# Designing a minibinder against a bacterial response regulator

The target is a bacterial two-component system response regulator.

Target sequence: MITAKILIVEDEPAIADNLAALLTAKGHKAATCCEGAEGVERARKENFDLILLDVMLPRMSGFDVCKMLRSDPKTTKIKIIMVTGLGRMGDVEEAFRAGADDYLIKPFDSARLFKKIEKVLATP

Starting binder sequence: GPEVDEMIEEFEEEARELVEKYGLDEDEFEARIEELYEAARGMRREEIEERLQEIMEEVIEAMFDRRQ

Folding the sequences together gives this model.
């Protein structure tokens, strides 16, 4: 089983805390932040393997965060899973074009979450 | 009902564009959609939403797998 350092970028504290608890219970190290700009700054300063990135964030969309991370050599290799509610397939395509490694539709159970995480982390 | 049919149709239109654009398996997609239309008359809304999510997950997996 692969264990990883994971940053959760999610503006709702209850959702972020629940995700952090699930990840920690599975043996991962989890950090949370509630704003996209903070997410980018932390990704540049800290060594994260994976970012769970909500699309709907205040002031800066998850798509913009993803593009910024991909444009910086310090962060371009970090795995990114975009997370949002059941939306239009256009949101999936925008995440794909922004450089996300995968996309996860809410609502999801922990099995679906960990399947995506394991797949993304196993891919070079 | 007509609200359910419209929900499936909107999904089908958007998903078909991705299937065609990224060269995914169109025959498999069409089969999944036809199966859903045939079954939907006996399903509750939540069951239909679950089936649409499954189809969406298949399209997502195929799309991201082709990048890699």
């Amino acid at each position: 089983m692969i264990t990883a350092k994971i940053l959760i970028v999610e503006d709702e504290p209850a959702i972020a805390d629940n995700l952090a608890a699930l990840l920690t219970a599975k043996g991962h190290k989890a950090a949370t932040c509630c704003e996209g700009a903070e997410g980018v700054e932390r990704a540049r300063k800290e060594n994260f393997d994976l970012i769970l990135l909500d699309v709907m964030l205040p002031r800066m969309s998850g798509f913009d965060v993803c593009k910024m991370l991909r444009s910086d050599p310090k962060t371009t290799k970090i795995k990114i899973i975009m997370v949002t509610g059941l939306g239009r397939m256009g949101d999936v395509e925008e995440a794909f074009r922004a450089g996300a490694d995968d996309y996860l539709i809410k609502p999801f159970d922990s099995a679906r979450l960990f399947k995506k995480i394991e797949k993304v982390l196993a891919t070079p | 009902g007509p609200e359910v049919d419209e929900m499936i149709e909107e999904f089908e239109e958007e998903a078909r564009e991705l299937v065609e654009k990224y060269g995914l398996d169109e025959d498999e997609f069409e089969a999944r959609i036809e199966e859903l239309y045939e079954a939907a008359r006996g399903m509750r809304r939540e069951e239909i939403e679950e089936r649409l999510q499954e189809i969406m997950e298949e399209v997502i997996e195929a799309m991201f797998d082709r990048r890699q």

Every structure here is a model, and every effect on binding is predicted from modelled interfaces rather than measured.

## Around the target's Met89, Glu93 and Phe96

The mutant Y22E + M56D is predicted to bind far worse than the starting design. The binder's Tyr22, on helix 1, hydrogen-bonds to the target's Glu93 and rests against Phe96, while Met56, on helix 3, lies against the target's Met89 and Ile105. The mutant has no reliable pose, but putting one carboxylate beside Glu93 and another against nonpolar side chains is probably costly.

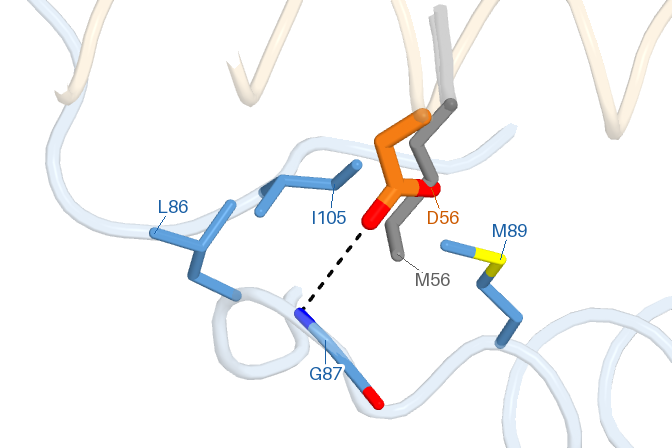
M56D near the target's Met89 and Ile105, with the old side chain in gray, the new one in orange and target residues in blue. Only one of the repeated predictions is pictured each time, with dashes for its possible hydrogen bonds; the description keeps to bonds found in a majority of the models.

With Y22F + R67N, predicted binding is reduced. Phe22 still touches the target's Glu93 and Phe96 but lacks the hydroxyl that bonded to Glu93. Near the end of helix 3, Asn67 stays against Phe96 but loses the hydrogen bonds Arg67 made to the target backbone at Phe96 and Ala100. The packing survives, so the missing polar bonds at either site are the likely cause.

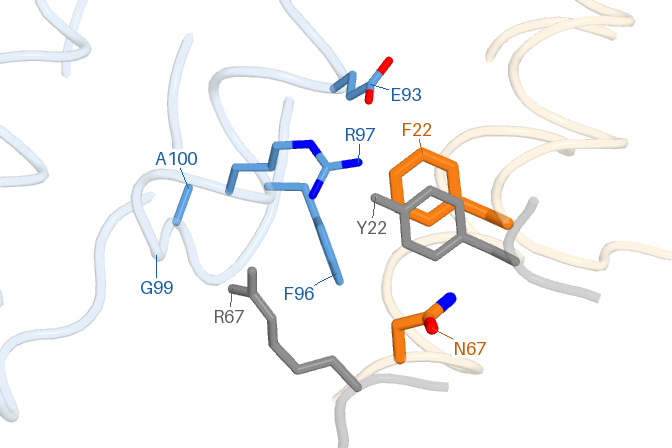
Y22F and R67N with the target's Glu93, Phe96 and Ala100.

K21Y + Q53R is also expected to be a weaker binder than the starting design. The binder's Lys21 forms a salt bridge with the target's Glu93, although it sits near the like-charged Arg97, and Gln53 hydrogen-bonds to the target backbone at Ile105 and Pro107. Tyrosine cannot make that salt bridge, and arginine may suit the backbone site poorly, but the model is too uncertain to tell.

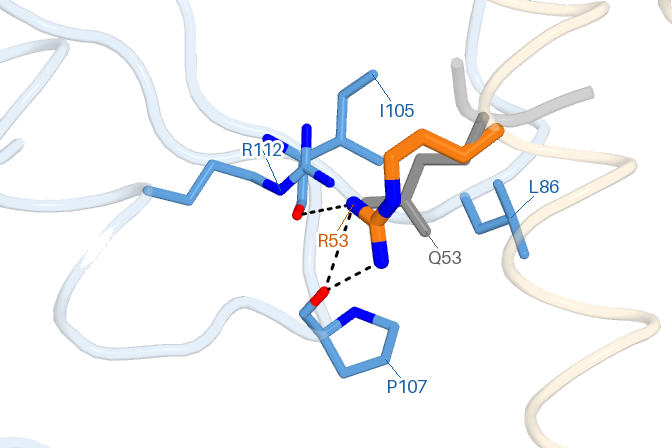
Q53R near the target's Ile105, Pro107 and Arg112.

E14Q + R67S is predicted to destabilize the complex severely. The binder's Glu14 lies against the target's Met89. Glutamine keeps its shape but drops its charge, and serine is probably too short for Arg67's backbone bonds. No dependable pose emerges to separate the two effects.

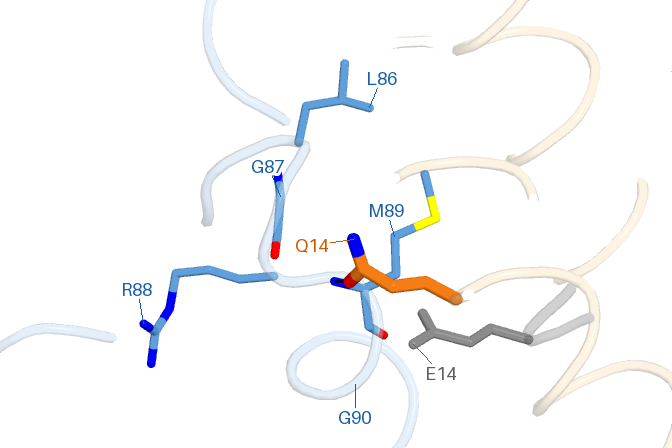
E14Q beside the target's Arg88 and Met89.

Predicted binding is greatly reduced by F11L + M63F. The binder's Phe11 has no steady target contact at this stage, whereas Met63 fits against the target's Glu93 and Phe96. A rigid ring may crowd that spot, or the smaller Leu11 may unsettle the binder's own packing; the mutant's placement is uncertain.

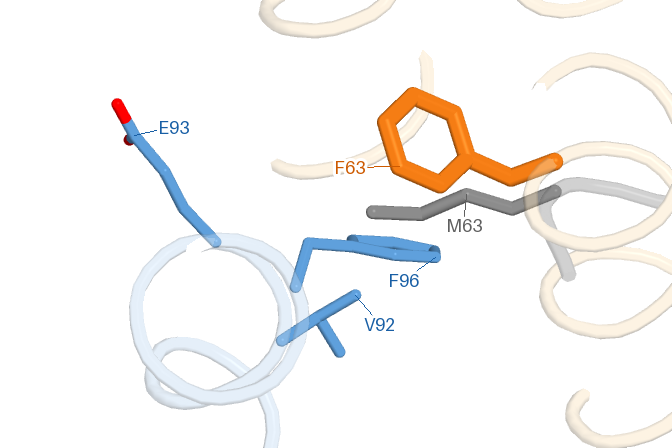
M63F beside the target's Val92, Glu93 and Phe96.

## Helix 3 and the target's Asp102, Arg112 and Lys116

E61D improves predicted binding and becomes the current lead. The binder's Glu61 only grazed the target's Lys119, but the shorter Asp61 forms salt bridges with Arg112 and Lys116. The binder's Glu57 switches from Lys116 to Arg112, and its Phe11 settles against the target's Met89. The better pairing of charges apparently outweighs Asp61's closeness to the target's acidic Asp102.

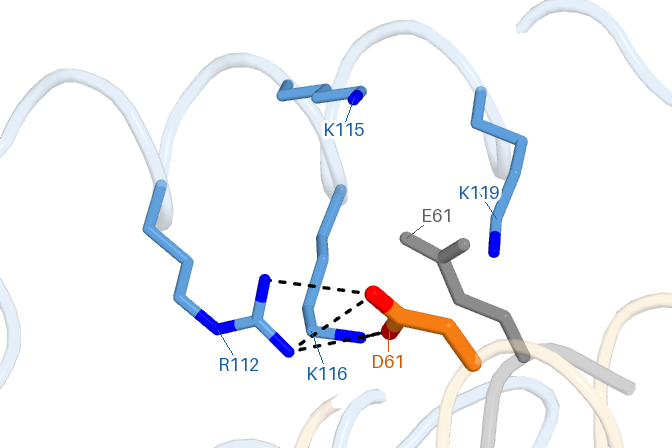
E61D among the target's Arg112, Lys116 and Lys119.

Against this lead, D61V + F64Y is predicted to bind much worse. Valine cannot form Asp61's salt bridges. The binder's Phe64 nestles against the target's Phe96 and the stretch from Ala100 to Tyr103, where an added hydroxyl may not fit. Without a trustworthy pose, either change could be responsible.

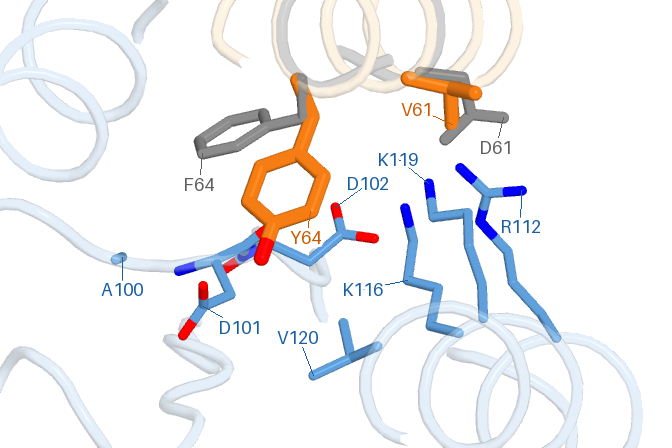
D61V and F64Y laid onto the earlier design's pose, near the target's Ala100, Asp102, Arg112 and Lys116.

A15L + F64W is expected to be a far weaker binder. Both changes add bulk, at Ala15, which just brushes the target's Met89, and in the site that holds Phe64. Crowding is a reasonable guess, since the model finds no convincing way to dock the mutant.

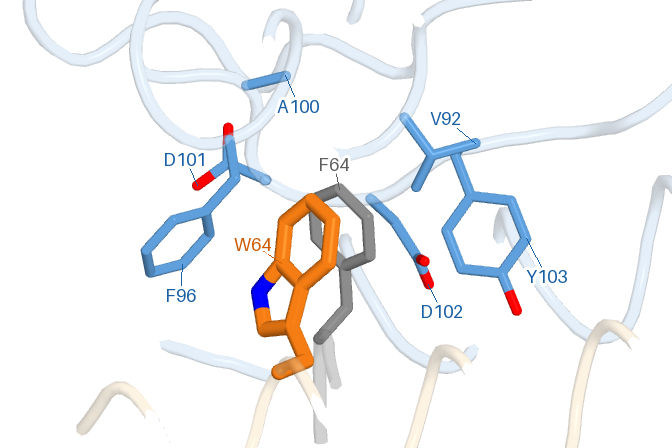
F64W near the target's Phe96, Ala100, Asp102 and Tyr103.

For L18Q + F64M, predicted binding again falls steeply. The binder's Leu18 sits against the target's Met89 and Glu93, so glutamine brings a polar amide to a largely nonpolar contact. Methionine trades the flat ring at position 64 for a flexible chain. Both could loosen the fit, though the pose is unresolved.

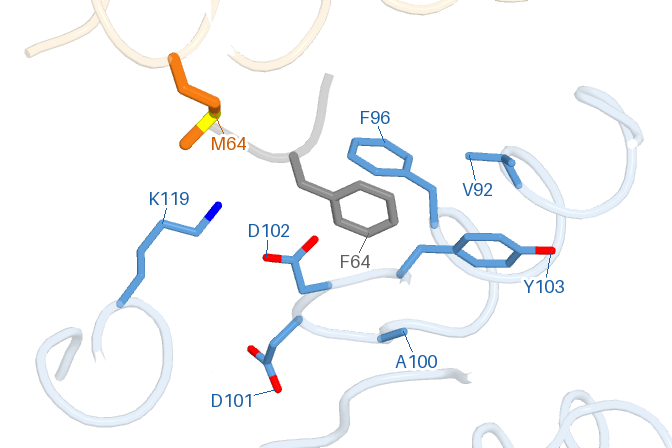
F64M laid onto the earlier design's pose, near the target's Phe96, Ala100 and Tyr103.

## Helix 1 at the target's Arg88, and the far end of helix 3

F11A + E14L is predicted to destabilize the complex greatly. In the current lead, both binder residues touch the target's Met89, and Glu14 also forms a salt bridge with Arg88. Ala11 no longer reaches the target, and Leu14 touches Met89 and Gly90 but cannot pair with Arg88. The binder's Leu18 and Val59 also lose Met89, and the new contacts elsewhere do not seem to compensate.

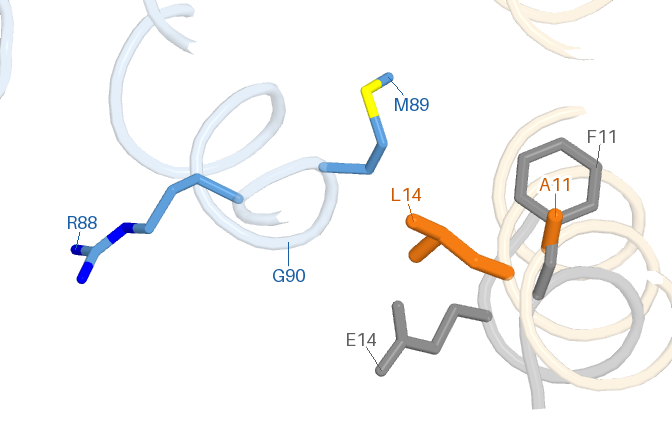
F11A and E14L with the target's Arg88, Met89 and Gly90.

E14R alone is predicted to bind far worse. Arg14 still lies on the target's Met89, but the salt bridge is gone and a positive charge now sits near Arg88. Nearby packing shifts a little as well. This suggests that position 14 needs its negative charge, and that covering Met89 is not enough.

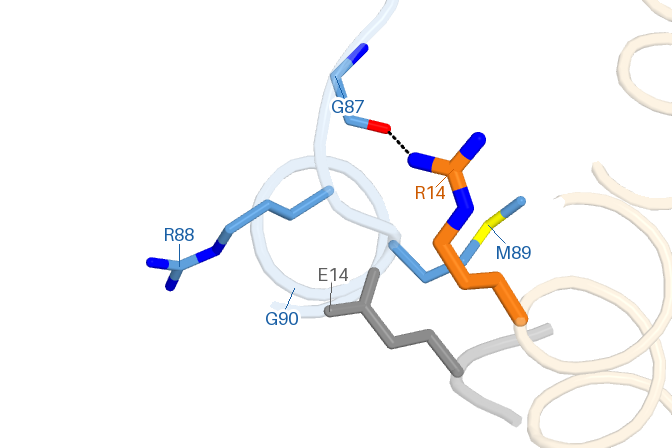
E14R next to the target's Arg88 and Met89.

R67D sharply reduces predicted binding. Asp67 makes no steady target contact, giving up both the packing on Phe96 and the backbone bonds at Phe96 and Ala100. Arginine can donate hydrogen bonds to backbone carbonyls from the end of a long chain, which a short carboxylate cannot do. A new contact between the binder's Ala15 and the target's Met89 does not rescue it.

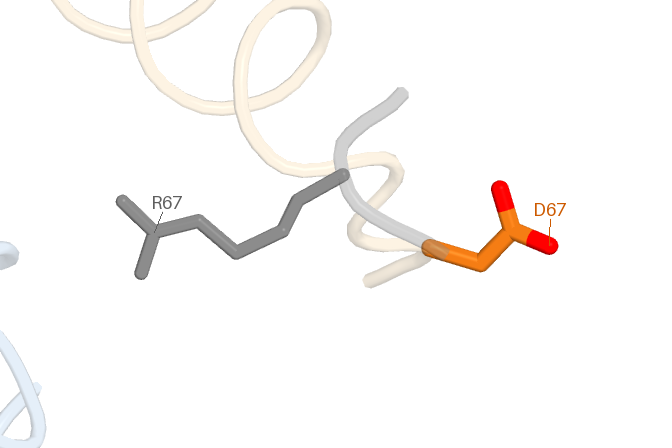
R67D, with the old binder laid onto the new pose and no target residue close enough to draw.

E14Y + R67I is expected to be a much weaker binder. It has no well-defined pose, but tyrosine lacks the charge to pair with the target's Arg88, and isoleucine has no side-chain donor for the target backbone. That fits the single changes at both positions.

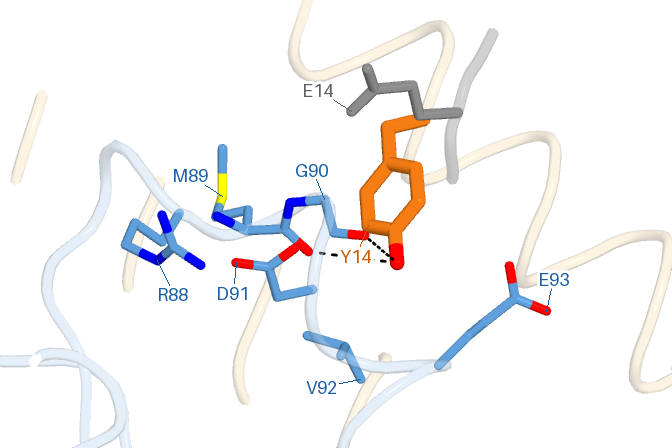
E14Y near the target's Arg88, Met89 and Gly90.

## Helix 3 along the target's Lys116, Lys119 and Phe96

With D61W, predicted binding is greatly reduced. Trp61 leans on the target's Lys119 in place of the salt bridges to Arg112 and Lys116, and the binder's Glu57 swings back from Arg112 to Lys116. This basic patch appears to reward a well-placed charge more than a large ring.

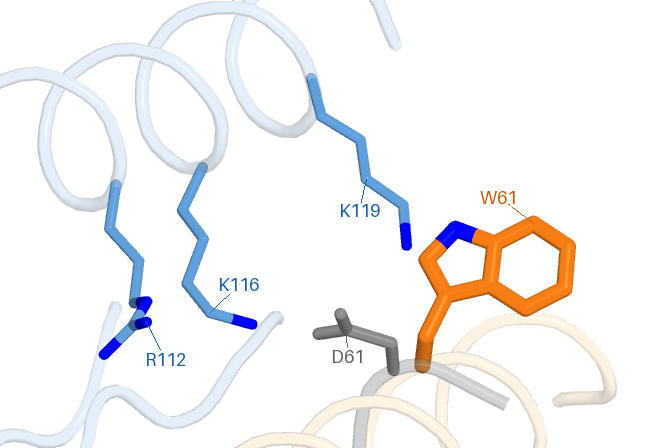
D61W among the target's Arg112, Lys116 and Lys119.

E9S + M63L is predicted to bind better, and both changes pass into the current lead. Position 9 has no steady target contact before or after. Leu63 keeps Met63's contact with the target's Phe96 but leaves Glu93, and the binder's Arg67 loses its bond to Ala100. The contacts do not explain the gain, and neither change can be credited alone.

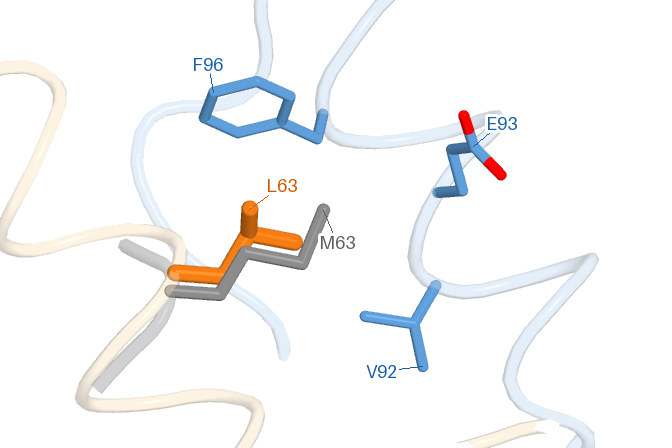
M63L beside the target's Val92, Glu93 and Phe96.

## The binder's own helices and their packing on the target

L18W + F64L is predicted to destabilize the complex heavily. Trp18 adds the target's Gly90 to Leu18's contacts with Met89 and Glu93, while Leu64 keeps only Phe96 and lets go of Ala100 through Tyr103. The binder shifts, picking up the target's Leu86 and Gly87 but losing the salt bridges from its own Glu14 and Lys21. A larger residue at one end and a smaller one at the other may tip it out of register.

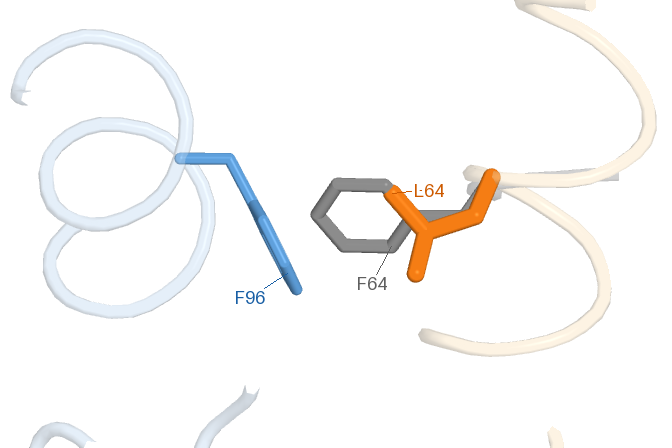
F64L and the target's Phe96, with the old binder laid onto the new pose.

L18I + R66L is expected to be a stronger binder and takes over as the current lead. Ile18 touches the target's Met89 and Glu93 just as leucine did, and position 66 has no steady target contact in either form. The binder's Arg67 regains its bond to the Ala100 backbone. That may help, but which change brings it about is unclear.

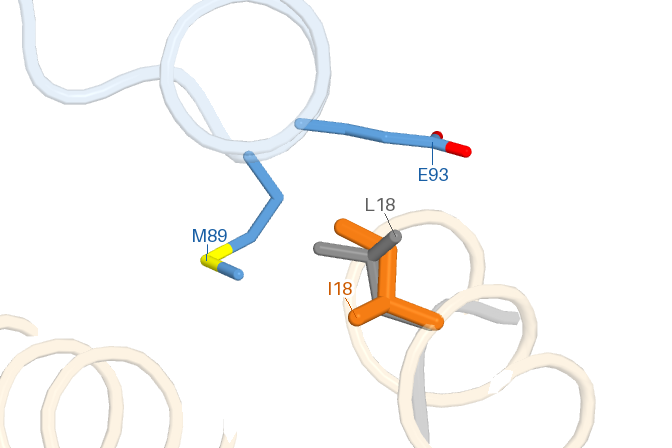
L18I against the target's Met89 and Glu93.

A39I leaves predicted binding essentially unchanged and is not kept. This position, on the binder's helix 2, makes no steady target contact as either alanine or isoleucine.

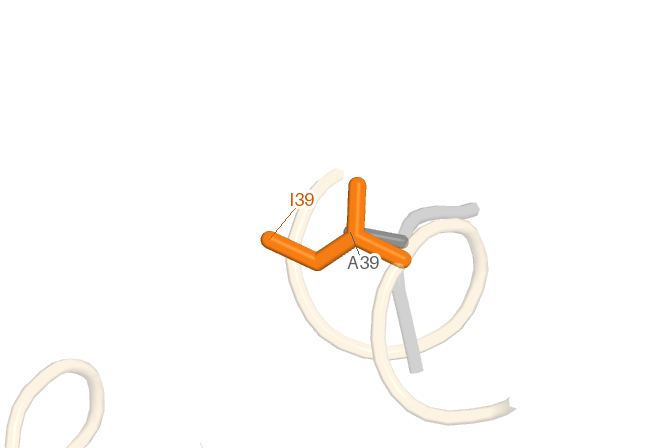
A39I, with no target residue close enough to draw.

## What the target asks of a binder

The best design carries E9S + L18I + E61D + M63L + R66L. It has a confidently modelled interface and is predicted to bind far better than the starting design.

Final binder sequence: GPEVDEMISEFEEEAREIVEKYGLDEDEFEARIEELYEAARGMRREEIEERLQEIMEEVIDALFDLRQ

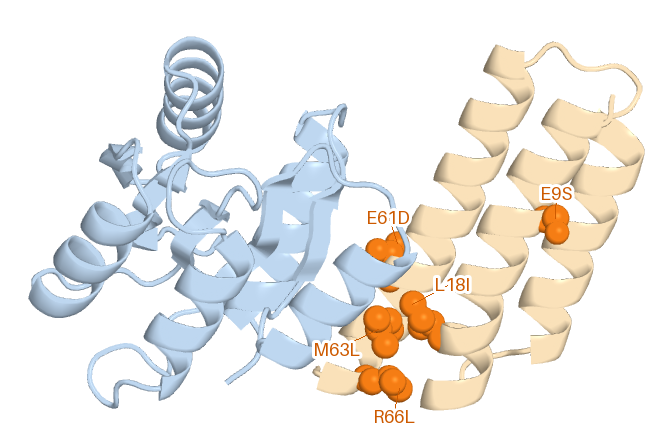
The final complex, with the target in pale blue, the binder in pale orange and the side chains that differ from the start as orange spheres.

The predictions favor a nonpolar center on binder helices 1 and 3. Phe11, Ile18, Met56 and Val59 surround the target's Met89, Ile60 meets Val92, Tyr103 and Ile105, and Leu63 and Phe64 cover Phe96. Medium aliphatic side chains suit positions 18 and 63. Phenylalanine is the safest choice at 64, although every replacement there came with a second change.

Around this center, the predictions favor matched polar partners. The clearest evidence is for the binder's Glu14 facing the target's Arg88, a short Asp61 facing Arg112 and Lys116, and Arg67 reaching the backbone at Phe96 and Ala100. The best design also retains Lys21 and Tyr22 against the target's Glu93, Glu57 against Arg112, and Asp65 against Lys119.

The models argue against removing or reversing the charges at binder positions 14, 61 and 67. Less directly, they also disfavor polar or charged groups in the nonpolar center, and bulkier side chains at 15, 18, 63 and 64.